The target is an iron-containing alcohol dehydrogenase family protein from Pseudomonas.

Target sequence: MTNTKDINSTKLTRTHAAYFEQYVEDLFRRALTEVCEVDANVNAMLALIDFKEYGKRFGEEVFKHCSYQDLKYAEKALADERVIRATEAINQAVANIKVSKDDGINHEVDARFIISGAFSQSDMVDALSESSQEVQAKAIEILLTQAAE

Starting minibinder: SDEPDRAARRLREALSDPEGVRRLLRFTFRLKNDDDDDGGAPSFIGRLMSPPALFEFVISLFELARDKVE

Predicted complex (target, then binder):
Amino acid sequence: MTNTKDINSTKLTRTHAAYFEQYVEDLFRRALTEVCEVDANVNAMLALIDFKEYGKRFGEEVFKHCSYQDLKYAEKALADERVIRATEAINQAVANIKVSKDDGINHEVDARFIISGAFSQSDMVDALSESSQEVQAKAIEILLTQAAE
Amino acid sequence: SDEPDRAARRLREALSDPEGVRRLLRFTFRLKNDDDDDGGAPSFIGRLMSPPALFEFVISLFELARDKVE
């Protein structure tokens, strides 16, 4: 079911627009502190960014593909105990049917394969997110070692 | 003095450096793996995003910010 039920609905109410604005600003500020020291020049740059407009654009793009009610339902569904249990069970089953024994050498080989084979930063992150926590941890270790060189 | 274009240049330089990219990768994995960090109710969108989508979104925001300063 993809139909919206709101007659003449705007894609964003005032509350929705405020939520997306705050989400975008918070995400940007947190990401920025990972790569830059925040100082007076950075704060001057932040003052020029129209987070209200960016949040609005983001929220409107989301609502081209689903309703706010769909998002709220998805939020409740993701928090549902049965969904969490099923998701964890499926992830565990996938992990268990790979029969390679855990040792550090296999995790490093897998991590290096993903890092060296990725076509873009986005491809690398996607492939790593689908790998085990052990492979992710090794990939982070490898990337940290390369940064120190 | 306060110069937003100097900050935008620093940001572009940080993202051209592999270390800057690695910091953003660690950030996206941290957000995905550490849900308690945000204790607040507002981040259900983040729970629906994959780490690659989150990474691309952050990059897009940085590019838009750069364009605004220029």

Every structure and binding outcome here comes from a computational prediction, and none from a measurement.

We begin with A7L/R22L/L31W/F62M, and the binder's predicted hold on the target loosens. In the starting design, binder A7 rests against target M45, R22 and L31 contribute little contact, and F62 sits among target F28, A31 and L32. The candidate cannot be placed reliably, so we have no new contacts to inspect and cannot single out a mutation.

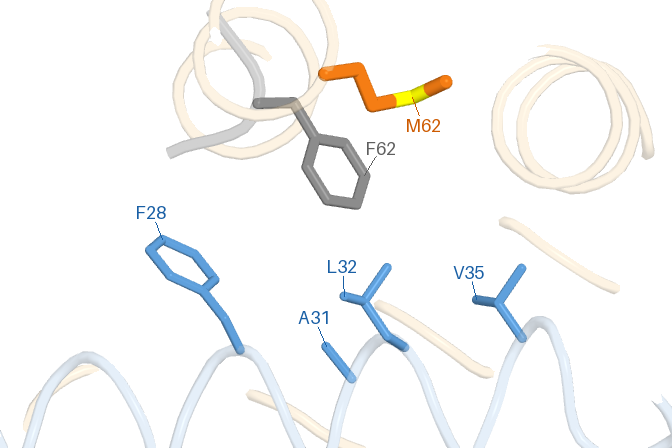
F62M beside target F28, A31, L32 and V35, with the old side chain in gray, the new one in orange and target residues in blue. Only one of the repeated predictions is pictured each time, with dashes for its possible hydrogen bonds; the text follows the consensus of the predictions, so the two can differ.

Introducing A65W into the starting design lowers its predicted affinity. The alanine, on the binder's fourth helix, lies against target F28 and I49. With tryptophan there, no dependable binding mode emerges. A reasonable inference is that this spot fits a methyl group and has no room for a double ring.

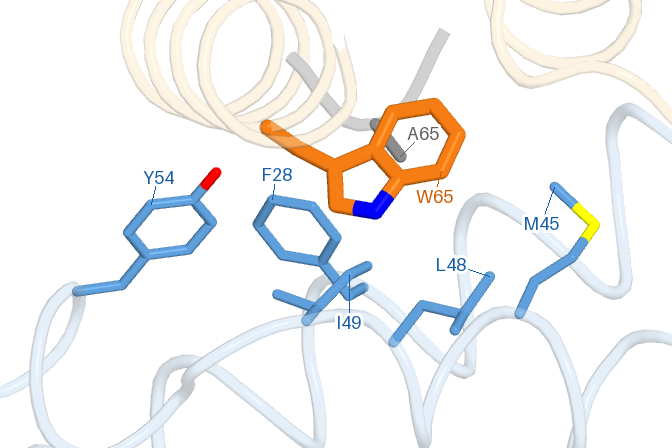
A65W with target F28, M45, L48, I49 and Y54.

Now take D2E/I45L/F62K: predicted binding goes down. Binder D2 has no stable partner, but I45, on the third helix, nestles among target Y19, F20, Y23 and F58. The new placement is uncertain. Putting a charged lysine in the greasy site of binder F62 could be costly, though this candidate cannot separate that from the other mutations.

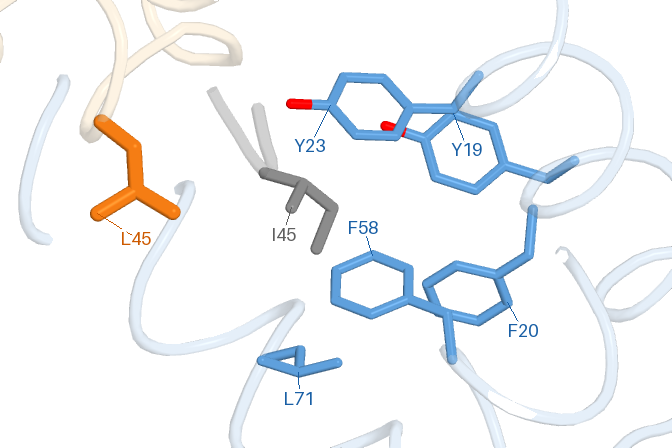
I45L, overlaid on the earlier pose, with target Y19, F20, Y23 and F58.

In the presence of P42A/P52V/F62M, modelled binding appears diminished. The binder's loop residue P42 ordinarily touches target Y19, while P52 has no lasting contact. Again the complex is poorly defined. Losing the F62 ring may matter, but so may losing prolines that restrain the backbone.

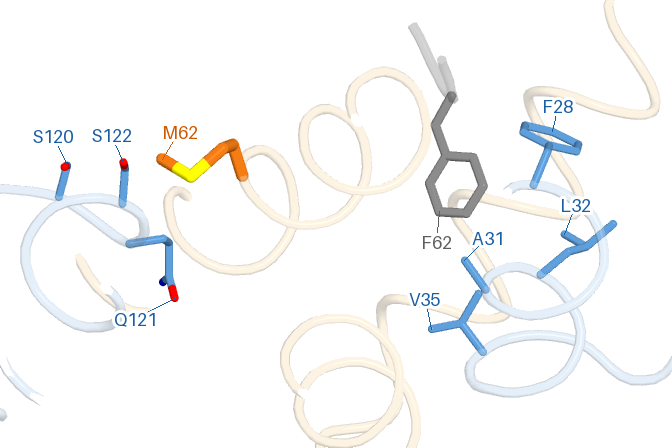
F62M, overlaid on the earlier pose, with target F28, A31, L32 and V35.

With A14V/D37R/F44P/G46Y, the predicted hold tightens. On the binder's first helix, valine 14 makes proper contact with target V35, which alanine only grazed. On the third, tyrosine 46 settles against target Y23, where glycine offered almost nothing. Proline 44 gives up target Y19 and L71, keeps E75 and adds L78, while R37 finds no regular partner. Extra nonpolar contact plausibly helps, but the credit is shared. We carry all four mutations forward as the running best.

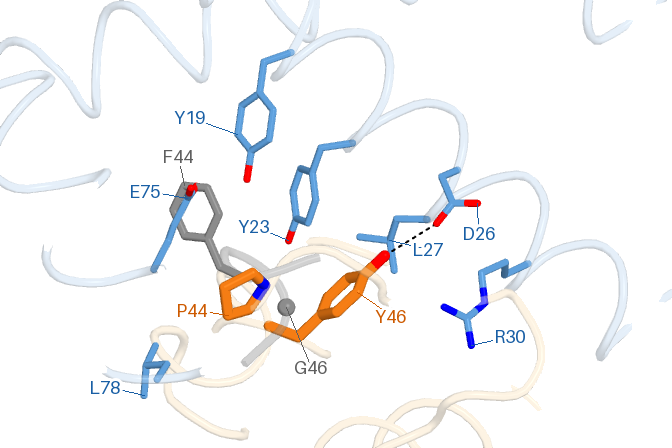
F44P/G46Y with target Y19, Y23, E75 and L78.

Adding D35R raises the computed affinity. The aspartate, in a binder loop, only brushes target I84, and the arginine has no consistent contact, so direct interactions do not explain the gain. Elsewhere, binder L61 and L64 reach target I49 and E3 hydrogen-bonds to target N41, while contacts with target Q136 and A147 disappear. D35R joins the running best.

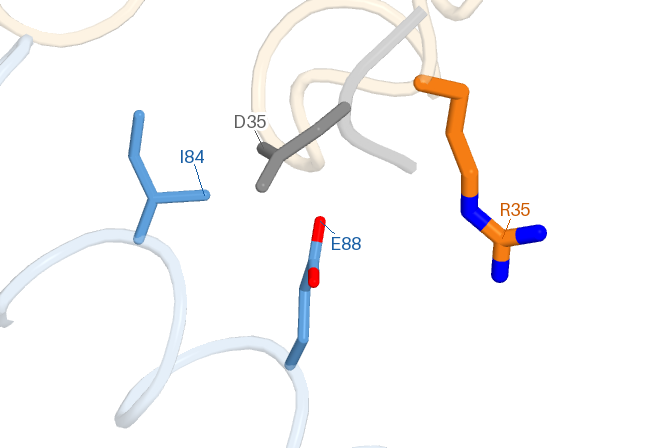
D35R with target I84 and E88.

Next is A41P/I45L/F57M, and predicted binding goes up. The binder shifts, and its S60 gains a hydrogen bond to target Y54. Leucine 45 keeps target Y23 but lets go of Y19 and F20; methionine 57 keeps target L27, Y54 and F58 but releases V24. Proline 41 stays clear of the target. The mutated side chains gain no partners, so the benefit may lie in how the binder seats itself. This becomes the running best.

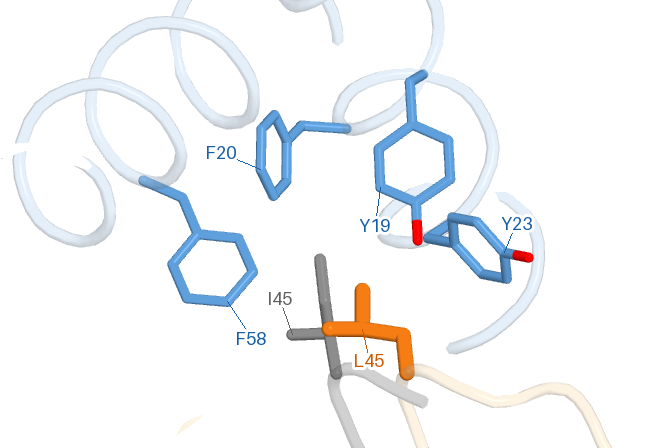
I45L with target Y19, F20, Y23 and F58.

With D2H/R37K/L48M/L61I present, modelled binding appears greatly diminished. Binder positions 2 and 37 are unengaged before and after, and methionine 48 adds target L71 to A74 and L78. Isoleucine 61, however, loses target L27, and as the binder moves, its F62 leaves target A31 and its A65 leaves F28. Branching close to the backbone may fit poorly at 61, although that mutation is not isolated.

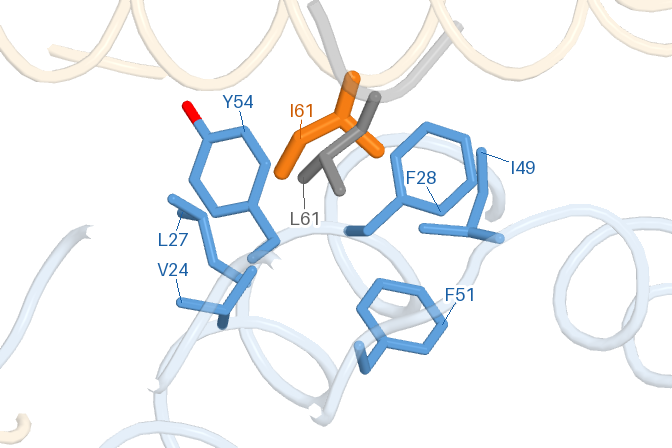
L61I with target V24, L27, F28, I49, F51 and Y54.

With L64Q, the predicted hold is essentially unchanged. The binder repositions, but glutamine lies against target Y54 just as leucine did. This fourth-helix position apparently tolerates a polar side chain. The running best keeps leucine.

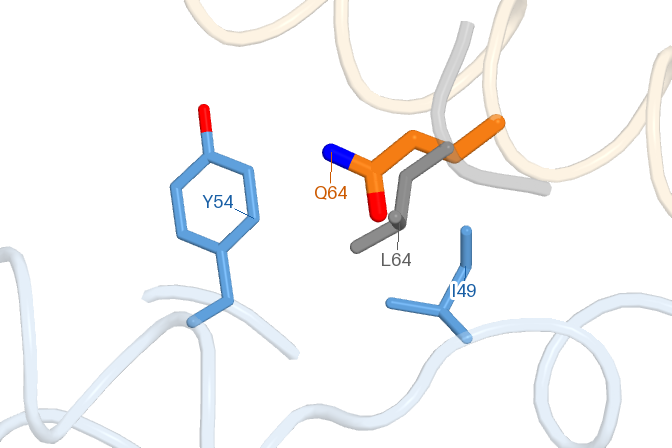
L64Q with target I49 and Y54.

Introducing N33L leaves the expected affinity about where it was. Neither side chain at this second-helix position engages the target steadily, and a shift costs binder S43 its contact with target Y23. Added hydrophobicity seems to buy nothing without a partner, and we keep asparagine.

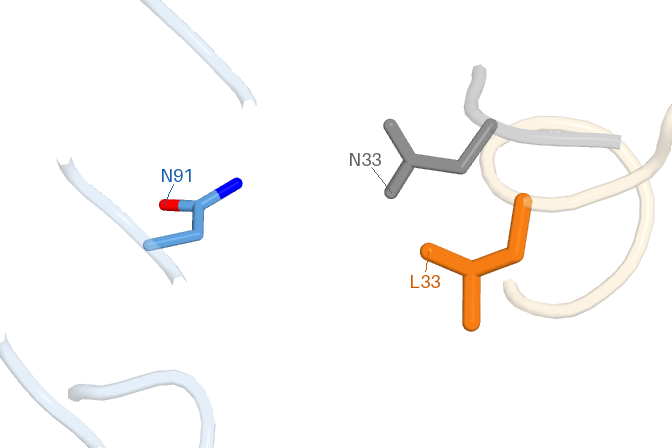
N33L with target N91.

On to R10L: predicted binding stays put. Arginine, on the binder's first helix, leans on target M45, and leucine touches both M45 and C36 in a shifted pose. The charge therefore seems dispensable, and the extra contact brings no clear benefit. Arginine stays.

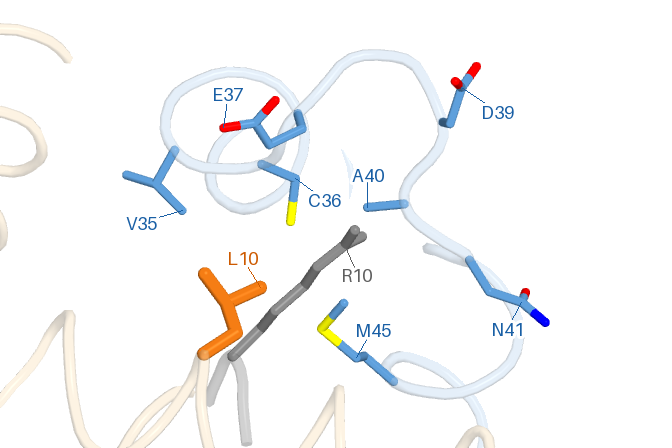
R10L with target C36, D39 and M45.

In the presence of L61V/K68F/V69M, computed binding appears sharply diminished. In the running best, binder L61 is surrounded by target V24, L27, F28, I49 and Y54, while K68 and V69 meet target L48. The candidate has no trustworthy placement. Valine may be too short for the hydrophobic site at 61, but the changes at the helix end could also contribute.

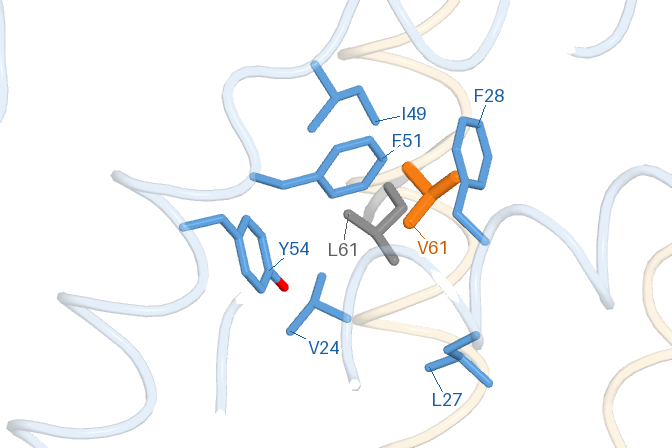
L61V, overlaid on the earlier pose, with target V24, L27, F28, I49 and Y54.

With R26H/R30Q/M57V/V58T, the predicted hold loosens. Binder position 26 had little contact to lose, but neutral glutamine 30 forfeits the salt bridge to target E34. Valine 57 retains target L27 without reaching Y54 or F58, and the more polar threonine 58 only skims L27 and A31. Both charge pairing and nonpolar contact suffer, and either could account for the decline.

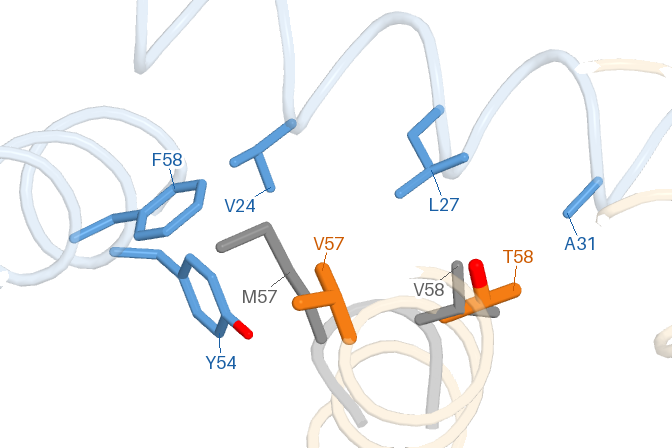
M57V/V58T with target L27, A31, Y54 and F58.

Introducing D2P/V14A/L25Q/S60D leaves the modelled affinity much the same. Binder positions 2 and 25 remain unengaged, and alanine 14 still reaches target V35, suggesting that valine is not essential. Aspartate 60 preserves the hydrogen bond to target Y54 and also rests against it, while binder A65 loses target F28. None of these mutations is kept.

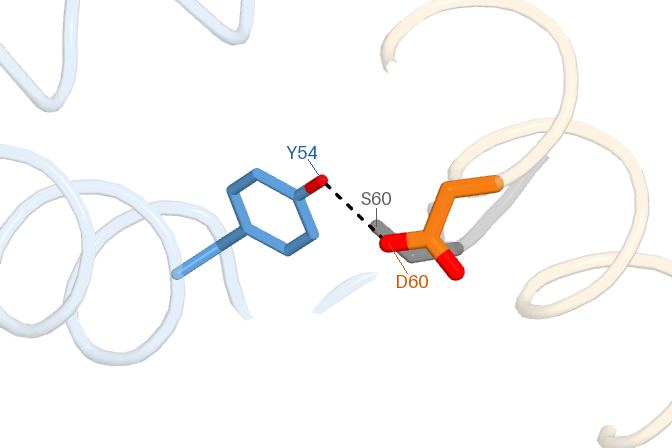
S60D with target Y54.

Consider E19A/R30E/F62M: predicted binding goes down. Binder position 19 has no partner either way. Glutamate 30 puts a negative charge beside target E34, replacing attraction with likely repulsion. Methionine 62 retains only target F28, where phenylalanine also covered A31, L32 and V35. The binder moves, making some new contacts but losing hydrogen bonds to target Y23 and Y54. Both 30 and 62 are plausible causes.

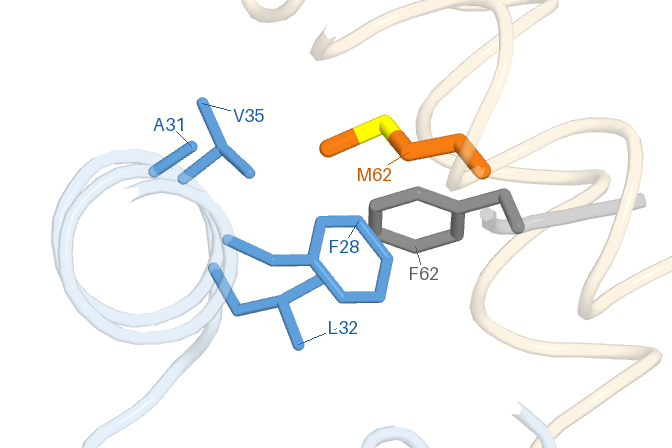
F62M with target F28, A31, L32 and V35.

With L61F alone, computed binding appears diminished. The ring reaches target F51 but gives up L27, and binder L48 comes away from target A74. Isoleucine and valine also appeared in candidates that fared worse, so this site seems to select for leucine's shape as well as its hydrophobicity.

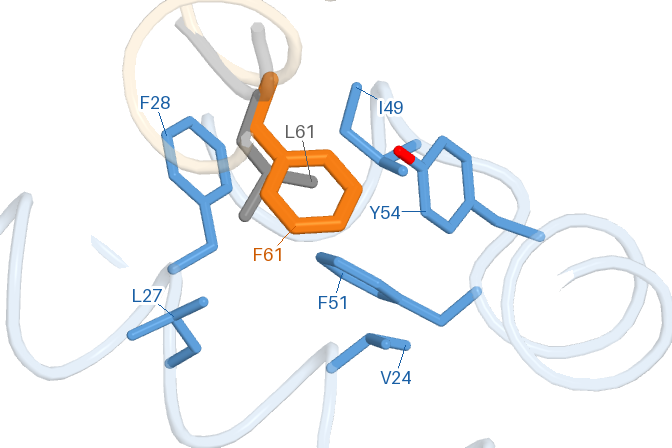
L61F with target V24, L27, F28, I49, F51 and Y54.

With D34G/P52E/F62K/K68A, the predicted hold loosens. Lysine 62 abandons the whole target patch that phenylalanine covered, as we might expect of a charge facing nonpolar residues. Alanine 68 scarcely reaches target L48, glutamate 52 picks up target S122, and position 34 stays unengaged. The binder also shifts, losing its hydrogen bond to target Y54. Position 62 is a likely contributor, though not an isolated one.

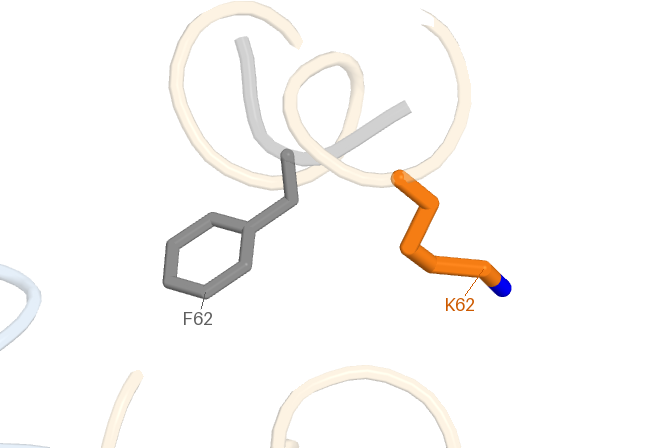
F62K, with the old binder overlaid on the new pose and no target residue close enough to draw.

Introducing R23Y greatly lowers the predicted affinity. This arginine, on the binder's second helix, hydrogen-bonds to the backbone of target E34. With tyrosine, the binder has no well-defined position. Arginine's reach and hydrogen-bond donors, or its charge near an acidic residue, may be things a stiff neutral ring cannot replace.

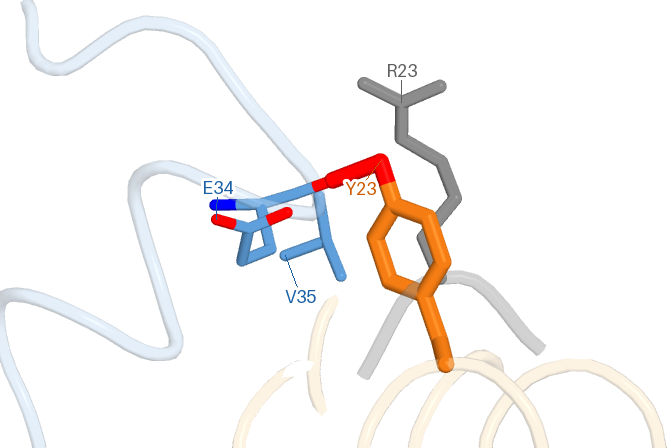
R23Y with target E34 and V35.

Now S60H: predicted binding goes up. Histidine keeps serine's hydrogen bond to target Y54 and also lies against that residue, with a shift in pose. Aspartate made both kinds of contact without a net gain, albeit alongside other mutations, so any advantage may come from the histidine ring or the new seating. We keep S60H.

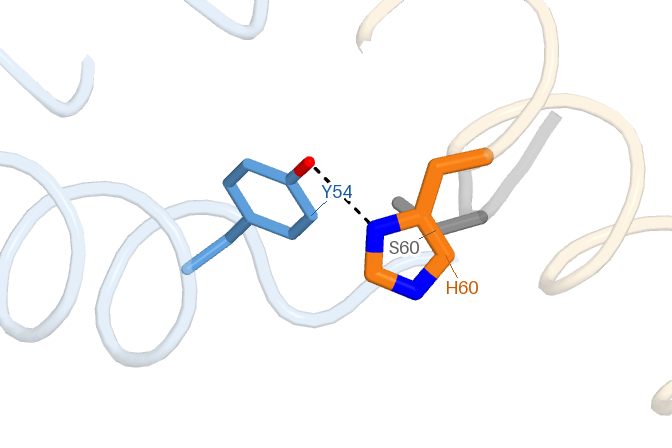
S60H with target Y54.

That makes the overall best A14V/D35R/D37R/A41P/F44P/I45L/G46Y/F57M/S60H, predicted to bind far better than the start, with a confidently modelled interface.

Final sequence: SDEPDRAARRLREVLSDPEGVRRLLRFTFRLKNDRDRDGGPPSPLYRLMSPPALFEMVIHLFELARDKVE

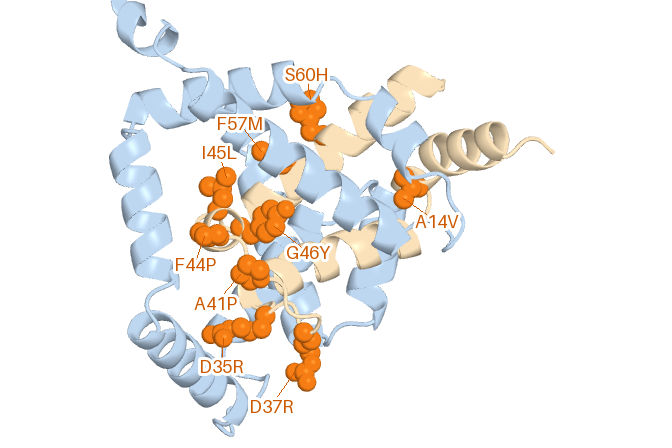
The final complex, with the target in pale blue, the binder in pale orange and side chains that differ from the start as orange spheres.

So what does this target want? The predictions favor close nonpolar coverage by the binder's fourth helix: leucine at 61 among target V24, F28, I49 and Y54, phenylalanine at 62 over F28, A31, L32 and V35, and a small alanine at 65. Methionine 57 and valine 58 cover target L27, as does binder F27 from the second helix. On the third helix, L45 and Y46 meet target Y23, and L48 meets A74 and L78.

Around that core, the predictions favor histidine at binder position 60, against target Y54, and arginines at 23, 30 and 35. In the final model, R30 pairs with target E34 and R35 with E88, while R23 shows no steady contact despite its earlier sensitivity. Binder positions 10, 33 and 64 appear more forgiving.

The clearest things to avoid are large rings at binder positions 61 and 65 and tyrosine at 23. On the weaker evidence of combined mutations, the predictions also disfavor isoleucine or valine at 61, methionine or lysine at 62, short side chains at 57, and giving up the positive charge that faces target E34.